# A nanobody against a PUA-like domain

A glutamate projects from a helix on this target, close to a patch of hydrophobic side chains and a neighbouring strand. The target is an rRNA small subunit methyltransferase F RNA-binding PUA-like domain-containing protein from an unclassified Brevundimonas, possibly just one domain of it.

Target sequence: MSVRRKLTAGEFLERIASEFKYQSPLPRLKVFGDEGLLIWRDKGVKTGVVIGPSVGGAFVFLRRARVRVEAVTEAVGILEDVFRGEIVEIQAFGPGGGDIWLAHVNAPAVHVSRFDRSKGVEVPVFTRMAFGPWPSAKG

Starting nanobody: DVQLQASGGGSVQAGGSLRLSCVASQNNVFSNFAGWYRQVPGSQRERVALISGHRTRLAGSVEGRFTISRDNAKNSIYLQMNNLKPEDSAVYYCRAFLFRSYWGQGTQVTVSS

This is the structural model for those sequences.
Amino acid sequence: MSVRRKLTAGEFLERIASEFKYQSPLPRLKVFGDEGLLIWRDKGVKTGVVIGPSVGGAFVFLRRARVRVEAVTEAVGILEDVFRGEIVEIQAFGPGGGDIWLAHVNAPAVHVSRFDRSKGVEVPVFTRMAFGPWPSAKG
Amino acid sequence: DVQLQASGGGSVQAGGSLRLSCVASQNNVFSNFAGWYRQVPGSQRERVALISGHRTRLAGSVEGRFTISRDNAKNSIYLQMNNLKPEDSAVYYCRAFLFRSYWGQGTQVTVSS
Repeated sequence: MSVRRKLTAGEFLERIASEFKYQSPLPRLKVFGDEGLLIWRDKGVKTGVVIGPSVGGAFVFLRRARVRVEAVTEAVGILEDVFRGEIVEIQAFGPGGGDIWLAHVNAPAVHVSRFDRSKGVEVPVFTRMAFGPWPSAKG
Repeated sequence: DVQLQASGGGSVQAGGSLRLSCVASQNNVFSNFAGWYRQVPGSQRERVALISGHRTRLAGSVEGRFTISRDNAKNSIYLQMNNLKPEDSAVYYCRAFLFRSYWGQGTQVTVSS
């Protein structure tokens, strides 16, 4: 039984980048110590992966919304769907709104709730699409 | 206050089959990304299977033997494991993510030679 070590920031990002060799436009990969950024830019929109202690882990982002990922394969899966135009940004509507999240378009009942501290329960939150998908998505 | 409950683990002989289930306590928890991971002591968790939209992705080591599926009406995902090998022995965890991140508590799979 082998012991698997934790990937460095560079190794994590390089494994992700290797899955998108043919994605256009090409990304930029920046690694500095235990921090890193893998970024695609197209028509003023950014997507990619940021990792390091300054951000508290590894995250896939689209524009300004981001989601923590626990593995290279999660980041790859999300980015594949980003480039297919299947990931959008949604925003909570009403009291406590302002957060922007990533969501899959093919999830017809996107689960959206927040904990209401005054009532001690999760309550439904109406959402709207804040920003559309990756602009050059094959869709 | 979403909970994921994994079940279906156990002990089997090599070549056997098991079906893991993971049930979410609320609707639509698995509607974005969902997956199965496994971990042996002293190692990091590894992704076994992912599902998003209508697409699945399997680790190369389990391709052709395992199948992930999702039933949104039952708030569940499944992992069908066929032709099990001793190296498949691990604690298996379910996960839902993208919008929100949730993990199940794990279910032990033990495959004996």

Every structure and binding outcome here comes from computation, not experiment. Residues are numbered sequentially along each chain, not by an antibody scheme. Each round edits the binder's running best, initially the starting nanobody, and is judged against it.

## The helix face and its surroundings

Q: Consider F33Y. Does it raise, lower or preserve predicted binding?

A: It lowers it. The binder's Phe33, in CDR1, lies against Gly77, Ile78 and Asp81 of the target helix. Tyrosine keeps Ile78, reaches target Ile87 and hydrogen-bonds to Asp81, but leaves Gly77. Binder Leu98 also loses target His104. The new hydrogen bond apparently does not repay the disturbed packing.

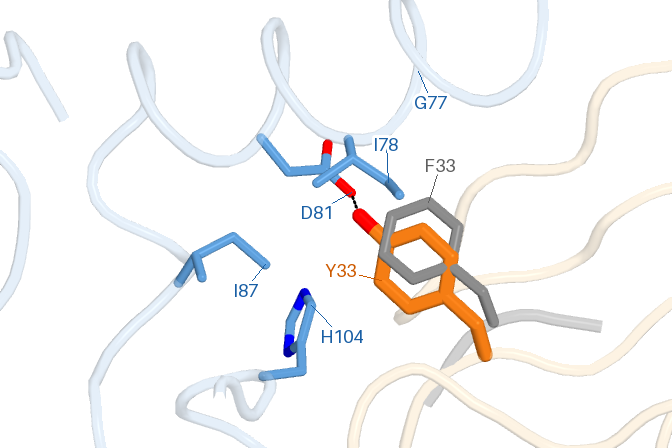
F33Y beside target Gly77, Ile78, Asp81 and Ile87, with the old side chain gray, the new one orange and target residues blue. In every panel, a dashed line is a polar contact in that particular model; the text goes by what most predictions agree on, which may be fewer bonds.

Q: How would you describe the predicted binding consequence of L50I/L98T?

A: A large decline, with no reliable placement of the binder. Its Leu50, in CDR2, only grazes target Thr73 and Glu74, while Leu98, in CDR3, nestles among target Val67, Ile78, Leu102, Ala103 and His104. A smaller, polar threonine plausibly fills that patch poorly, though the edits are not tested separately.

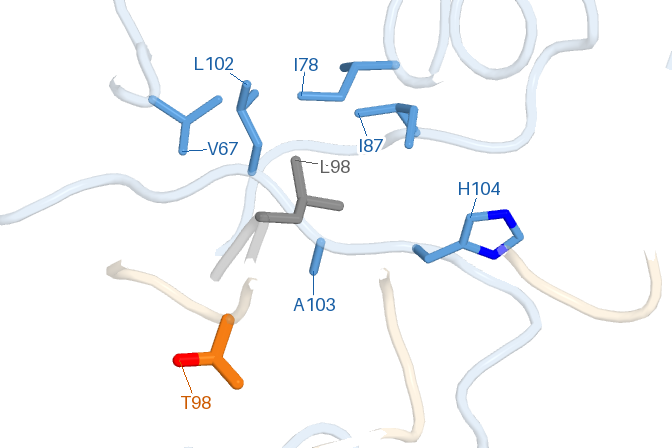
L98T, overlaid on the earlier pose, with target Val67, Ile78, Leu102 and His104.

Q: Would the R95S variant be expected to bind more weakly than the running best, or more strongly?

A: Far more weakly, and its position becomes uncertain. Binder Arg95, in CDR3, forms a salt bridge with Glu74, the target's helix glutamate. Serine has neither the charge nor the reach to replace it, which suggests that this pairing anchors the interface.

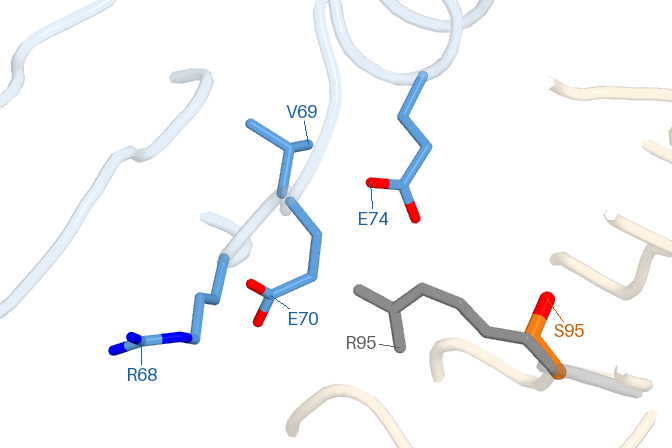
R95S near target Arg68, Glu70 and Glu74.

Q: Weaker or stronger in the prediction: the binder with S52I?

A: Weaker. Binder Ser52, in CDR2, hydrogen-bonds to target Asp81, whereas isoleucine touches target Ile78 instead. The binder shifts, its Phe33 leaving Gly77 and Asp81 and its Leu98 leaving Ile78. The branched side chain probably intrudes on a surface those neighbours already cover.

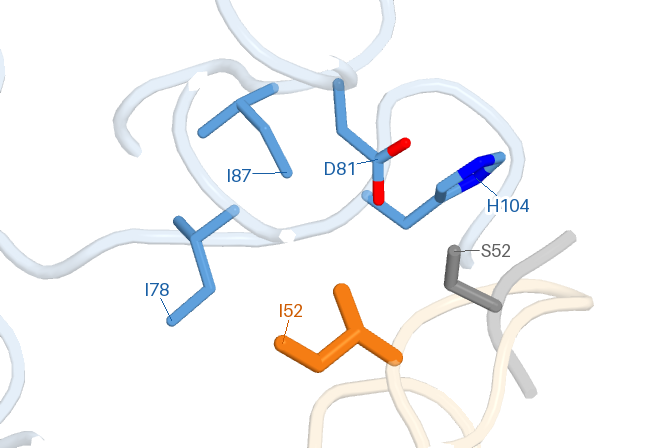
S52I with target Ile78, Asp81 and Ile87.

Q: Consider S31D/F33E. Does predicted binding rise, fall or hold?

A: It falls sharply, and no dependable complex emerges. In CDR1, binder Ser31 touches target Ala107 and Phe33 covers the helix. The pair removes a ring and adds negative charge near an acidic face carrying target Glu74 and Asp81. Repulsion is plausible, but neither edit can be singled out.

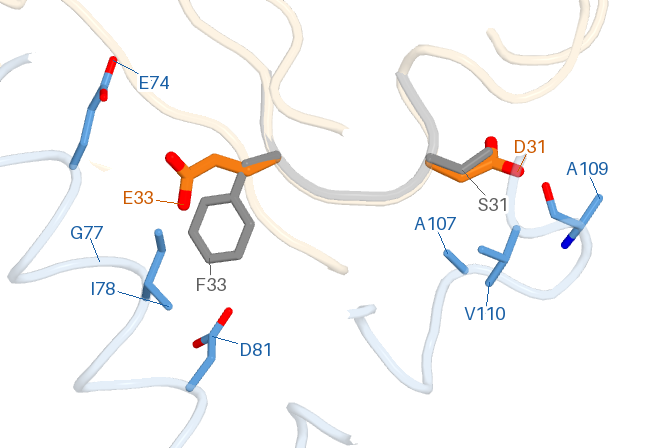
S31D/F33E, overlaid on the earlier pose, with target Glu74, Ile78, Asp81 and Ala107.

## CDR3 between strand and helix

Q: What is the predicted binding consequence of F99T?

A: Improvement. Binder Phe99, in CDR3, contacts target Ile90, Trp101, His111 and Val112. Threonine keeps Trp101 and Val112 and hydrogen-bonds to the backbone of target Leu102, and the two main chains now bond there as well. Binder Arg57 also gains a salt bridge with target Asp81. A small polar side chain seems to let the loop settle against the strand. F99T joins the running best.

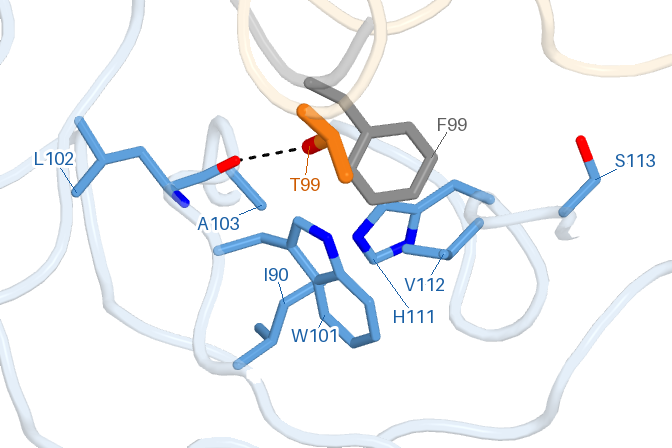
F99T with target Trp101, Leu102, His111 and Val112.

Q: Would the F97W variant be expected to bind more weakly or more strongly?

A: Much more weakly. Binder Phe97, in CDR3, rests on target Glu74 and Ile78. Tryptophan keeps Glu74, reaches target Val67 and hydrogen-bonds to the backbone of target Arg68, but gives up Ile78. The pose moves, binder Leu98 also leaves Ile78, and Phe33 loses part of the helix. The larger ring appears too bulky for this space.

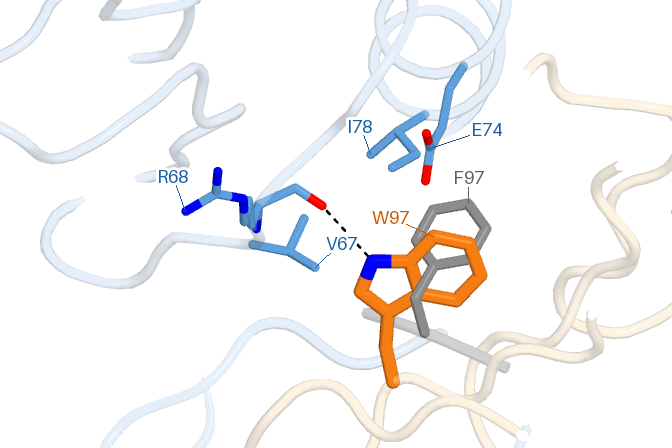
F97W among target Val67, Arg68, Glu74 and Ile78.

Q: Weaker or stronger, as modelled: the binder with S31A/F97G?

A: Far weaker, with no trustworthy pose. Alanine removes the hydroxyl of binder Ser31, beside target Ala107. Glycine removes the whole Phe97 side chain from target Glu74 and Ile78 and makes the loop more flexible. The missing ring is the likelier cause, although this pair cannot establish that.

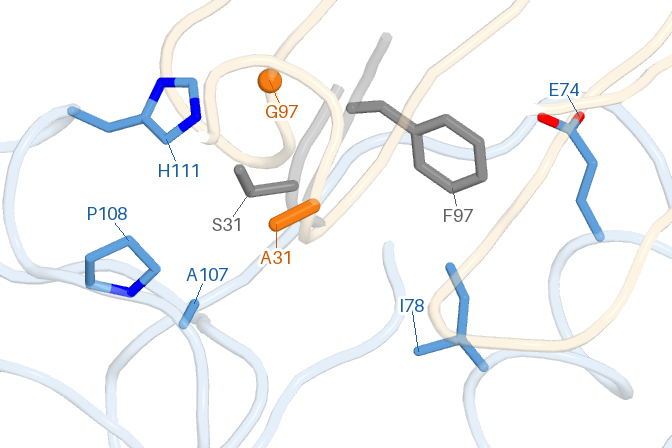
S31A/F97G with target Glu74, Ile78 and Ala107.

## CDR1 and CDR2 along the helix and adjoining loops

Q: Consider N32T/F33H. Does it raise, lower or preserve predicted binding?

A: It roughly preserves it. Binder Thr32 touches target His104 but lacks the asparagine's hydrogen bond to that backbone. His33 retains a ring against target Ile78 and hydrogen-bonds to Asp81. In the shifted pose, binder Ser52 loses its bond to Asp81 while binder His54 gains one to target Glu86. Gains and losses seem to cancel, and the edits are not kept.

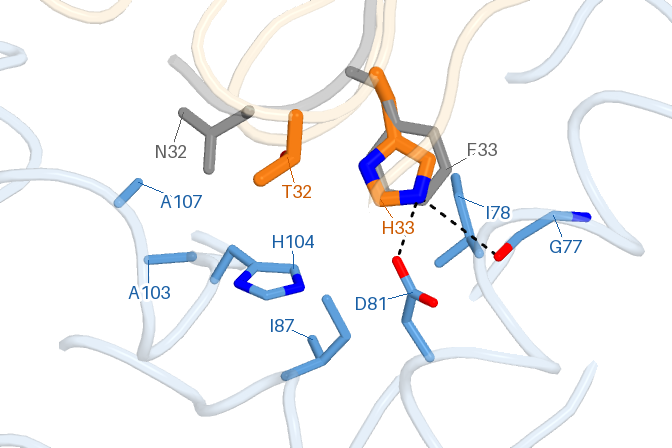
N32T/F33H with target Ile78, Asp81 and His104.

Q: How would you describe the predicted effect of S31M/L50R on binding?

A: A steep decline, leaving the binding mode unresolved. Binder Leu50 now touches target Glu74, and Ser31 borders target Ala107. Arginine might complement the glutamate, but binder Arg95 already pairs with it. Crowding by either longer side chain is possible, and no modelled contacts settle the matter.

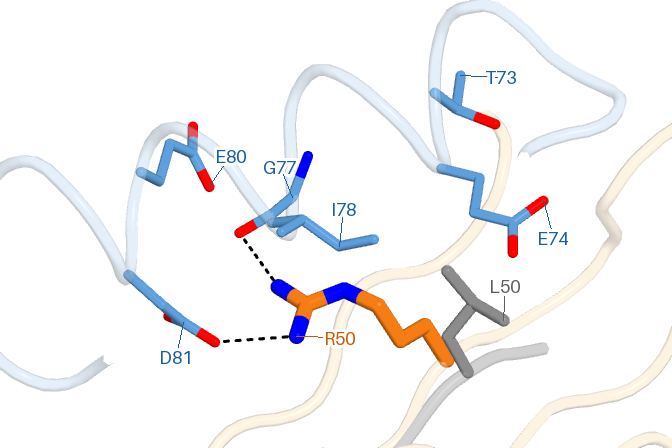
L50R beside target Thr73, Glu74 and Ile78.

Q: Would the G53Y/Y102H variant be expected to bind more weakly than the running best, or more strongly?

A: More strongly. Binder Gly53, in CDR2, only skims target His104 and Asn106, whereas tyrosine lays a ring against both. In CDR3, binder Tyr102 brushes target Ser113, and histidine makes no lasting contact. The pose shifts, trading some CDR1 contacts for others and bringing framework Tyr37 and Gln44 to target Glu70 and Lys6, respectively. The new ring is an attractive explanation, but it is not tested alone. Both edits join the running best.

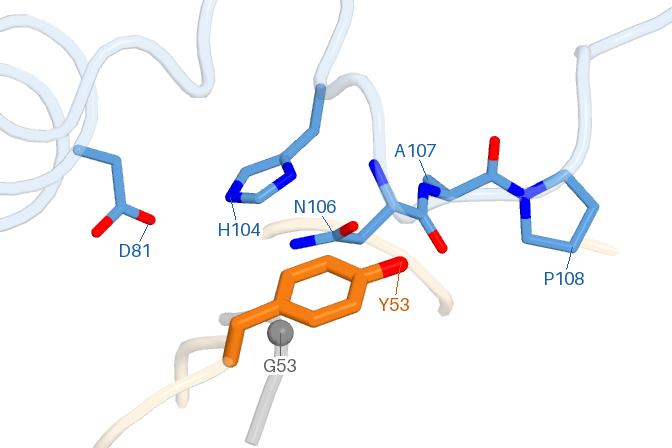
G53Y with target His104 and Asn106.

Q: Weaker or stronger in the prediction: the binder with F33L/R57Y?

A: Much weaker, and it cannot be placed reliably. Binder Phe33 covers target Gly77 and Ile78, while Arg57, in CDR2, touches target Thr73 and forms a salt bridge with Glu80. The pair removes both a flat ring and a complementary charge, and either loss could matter.

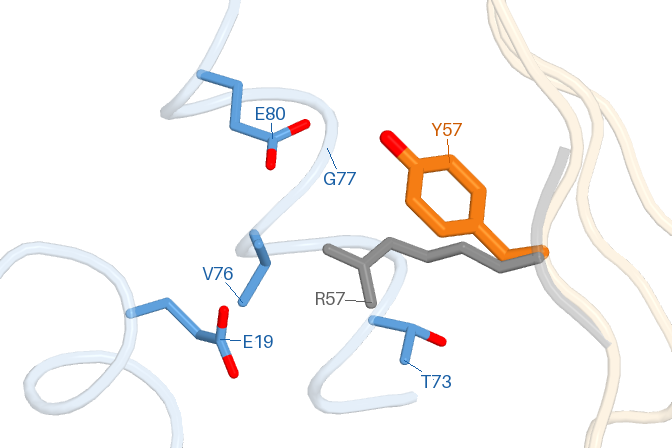
R57Y, overlaid on the earlier pose, with target Thr73, Gly77 and Glu80.

Q: Consider H54R. Does predicted binding rise, fall or hold?

A: It falls sharply. Binder His54, in CDR2, lies against target Arg84 and Glu86 and hydrogen-bonds to the latter. Arginine forms a salt bridge with Glu86 but loses the close fit against both, and binder Arg57, Arg95 and Leu98 each shed some contact. Positive charge near Arg84 may be unfavourable, so a new salt bridge is no guarantee of a gain.

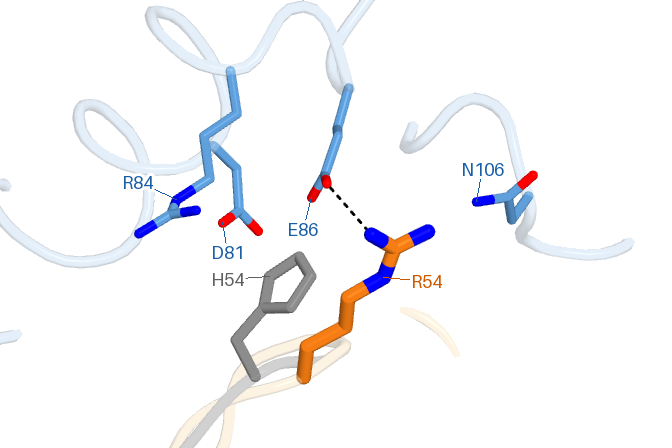
H54R with target Arg84 and Glu86.

## The hydrophobic patch and its charged neighbours

Q: How would you describe the predicted binding consequence of R57Y/L98F?

A: A large decline, without a credible pose. Tyrosine cannot reproduce binder Arg57's salt bridge to target Glu80. Phenylalanine may also overfill the space Leu98 occupies among target Ile78, Leu102, Ala103 and His104. Both variants containing R57Y fare badly, but each carries another edit.

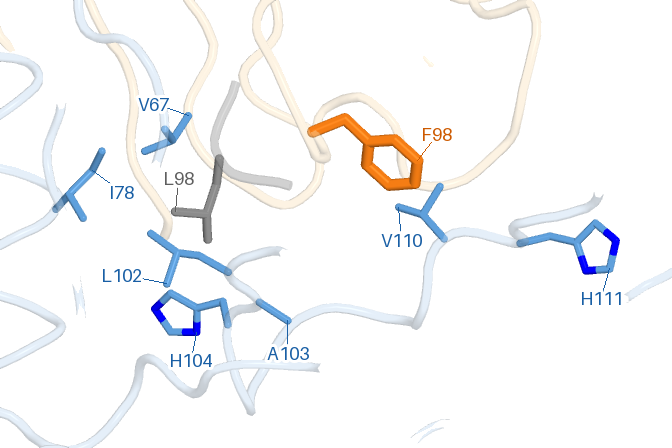
L98F, overlaid on the earlier pose, with target Ile78, Leu102, Ala103 and His104.

Q: Would the R95N/L98I variant be expected to bind more weakly or more strongly?

A: Far more weakly, with no convincing complex. Binder Arg95 now touches target Glu70 and bonds to the backbone of Arg68, besides pairing with Glu74. Short, neutral asparagine is unlikely to do all this, echoing R95S. Isoleucine changes the branching of binder Leu98 in the hydrophobic patch, but its own effect is unknown.

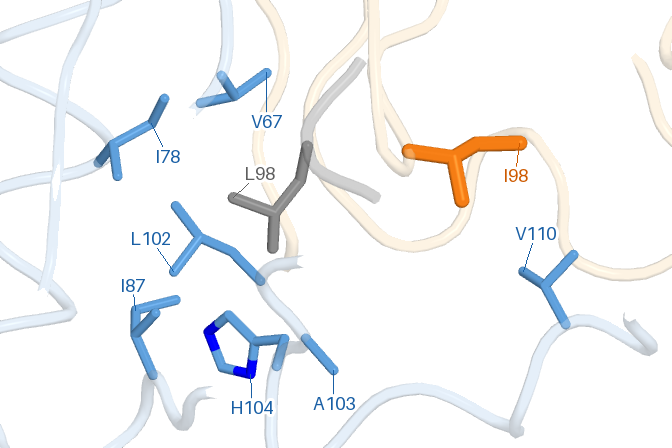
L98I, overlaid on the earlier pose, with target Ile78, Leu102, Ala103 and His104.

## What the target asks of a binder

The best design carries G53Y/F99T/Y102H. It has a confidently modelled interface and is predicted to bind better than the starting nanobody.

Final sequence: DVQLQASGGGSVQAGGSLRLSCVASQNNVFSNFAGWYRQVPGSQRERVALISYHRTRLAGSVEGRFTISRDNAKNSIYLQMNNLKPEDSAVYYCRAFLTRSHWGQGTQVTVSS

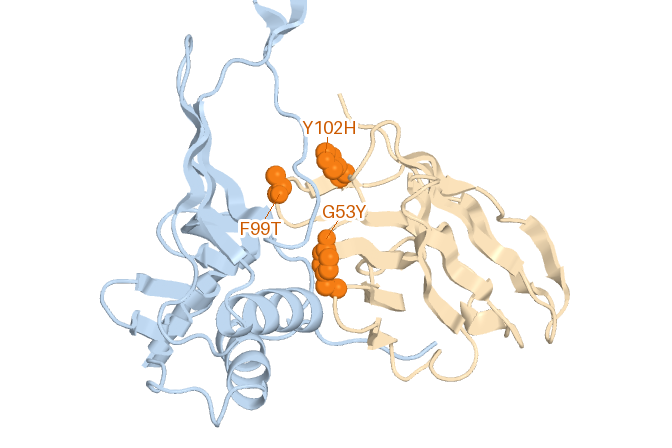
The final complex, with the target pale blue, the binder pale orange and the changed side chains as orange spheres.

The predictions favor long, positive side chains facing the target's acidic helix. The clearest case is binder Arg95 against Glu74. Binder Arg55 and Arg57 pair with Glu80, though their individual worth is untested.

Around target Ile78, they favor a close hydrophobic fit from binder Phe33, Phe97 and Leu98. Histidine at 33 is tolerated alongside N32T, and the evidence for Leu98 comes only from paired edits. At the edges, they favor small, polar Thr99 against the backbone of target Leu102, and binder His54 beside target Arg84 and Glu86. Binder Tyr53 against target His104 and Asn106 is favored as tested, together with Y102H.

The predictions argue against removing Arg95's charge, enlarging the rings at binder positions 33 or 97, and placing isoleucine at 52 or arginine at 54. Here, a new hydrogen bond or salt bridge seems a poor trade when it disturbs the surrounding fit.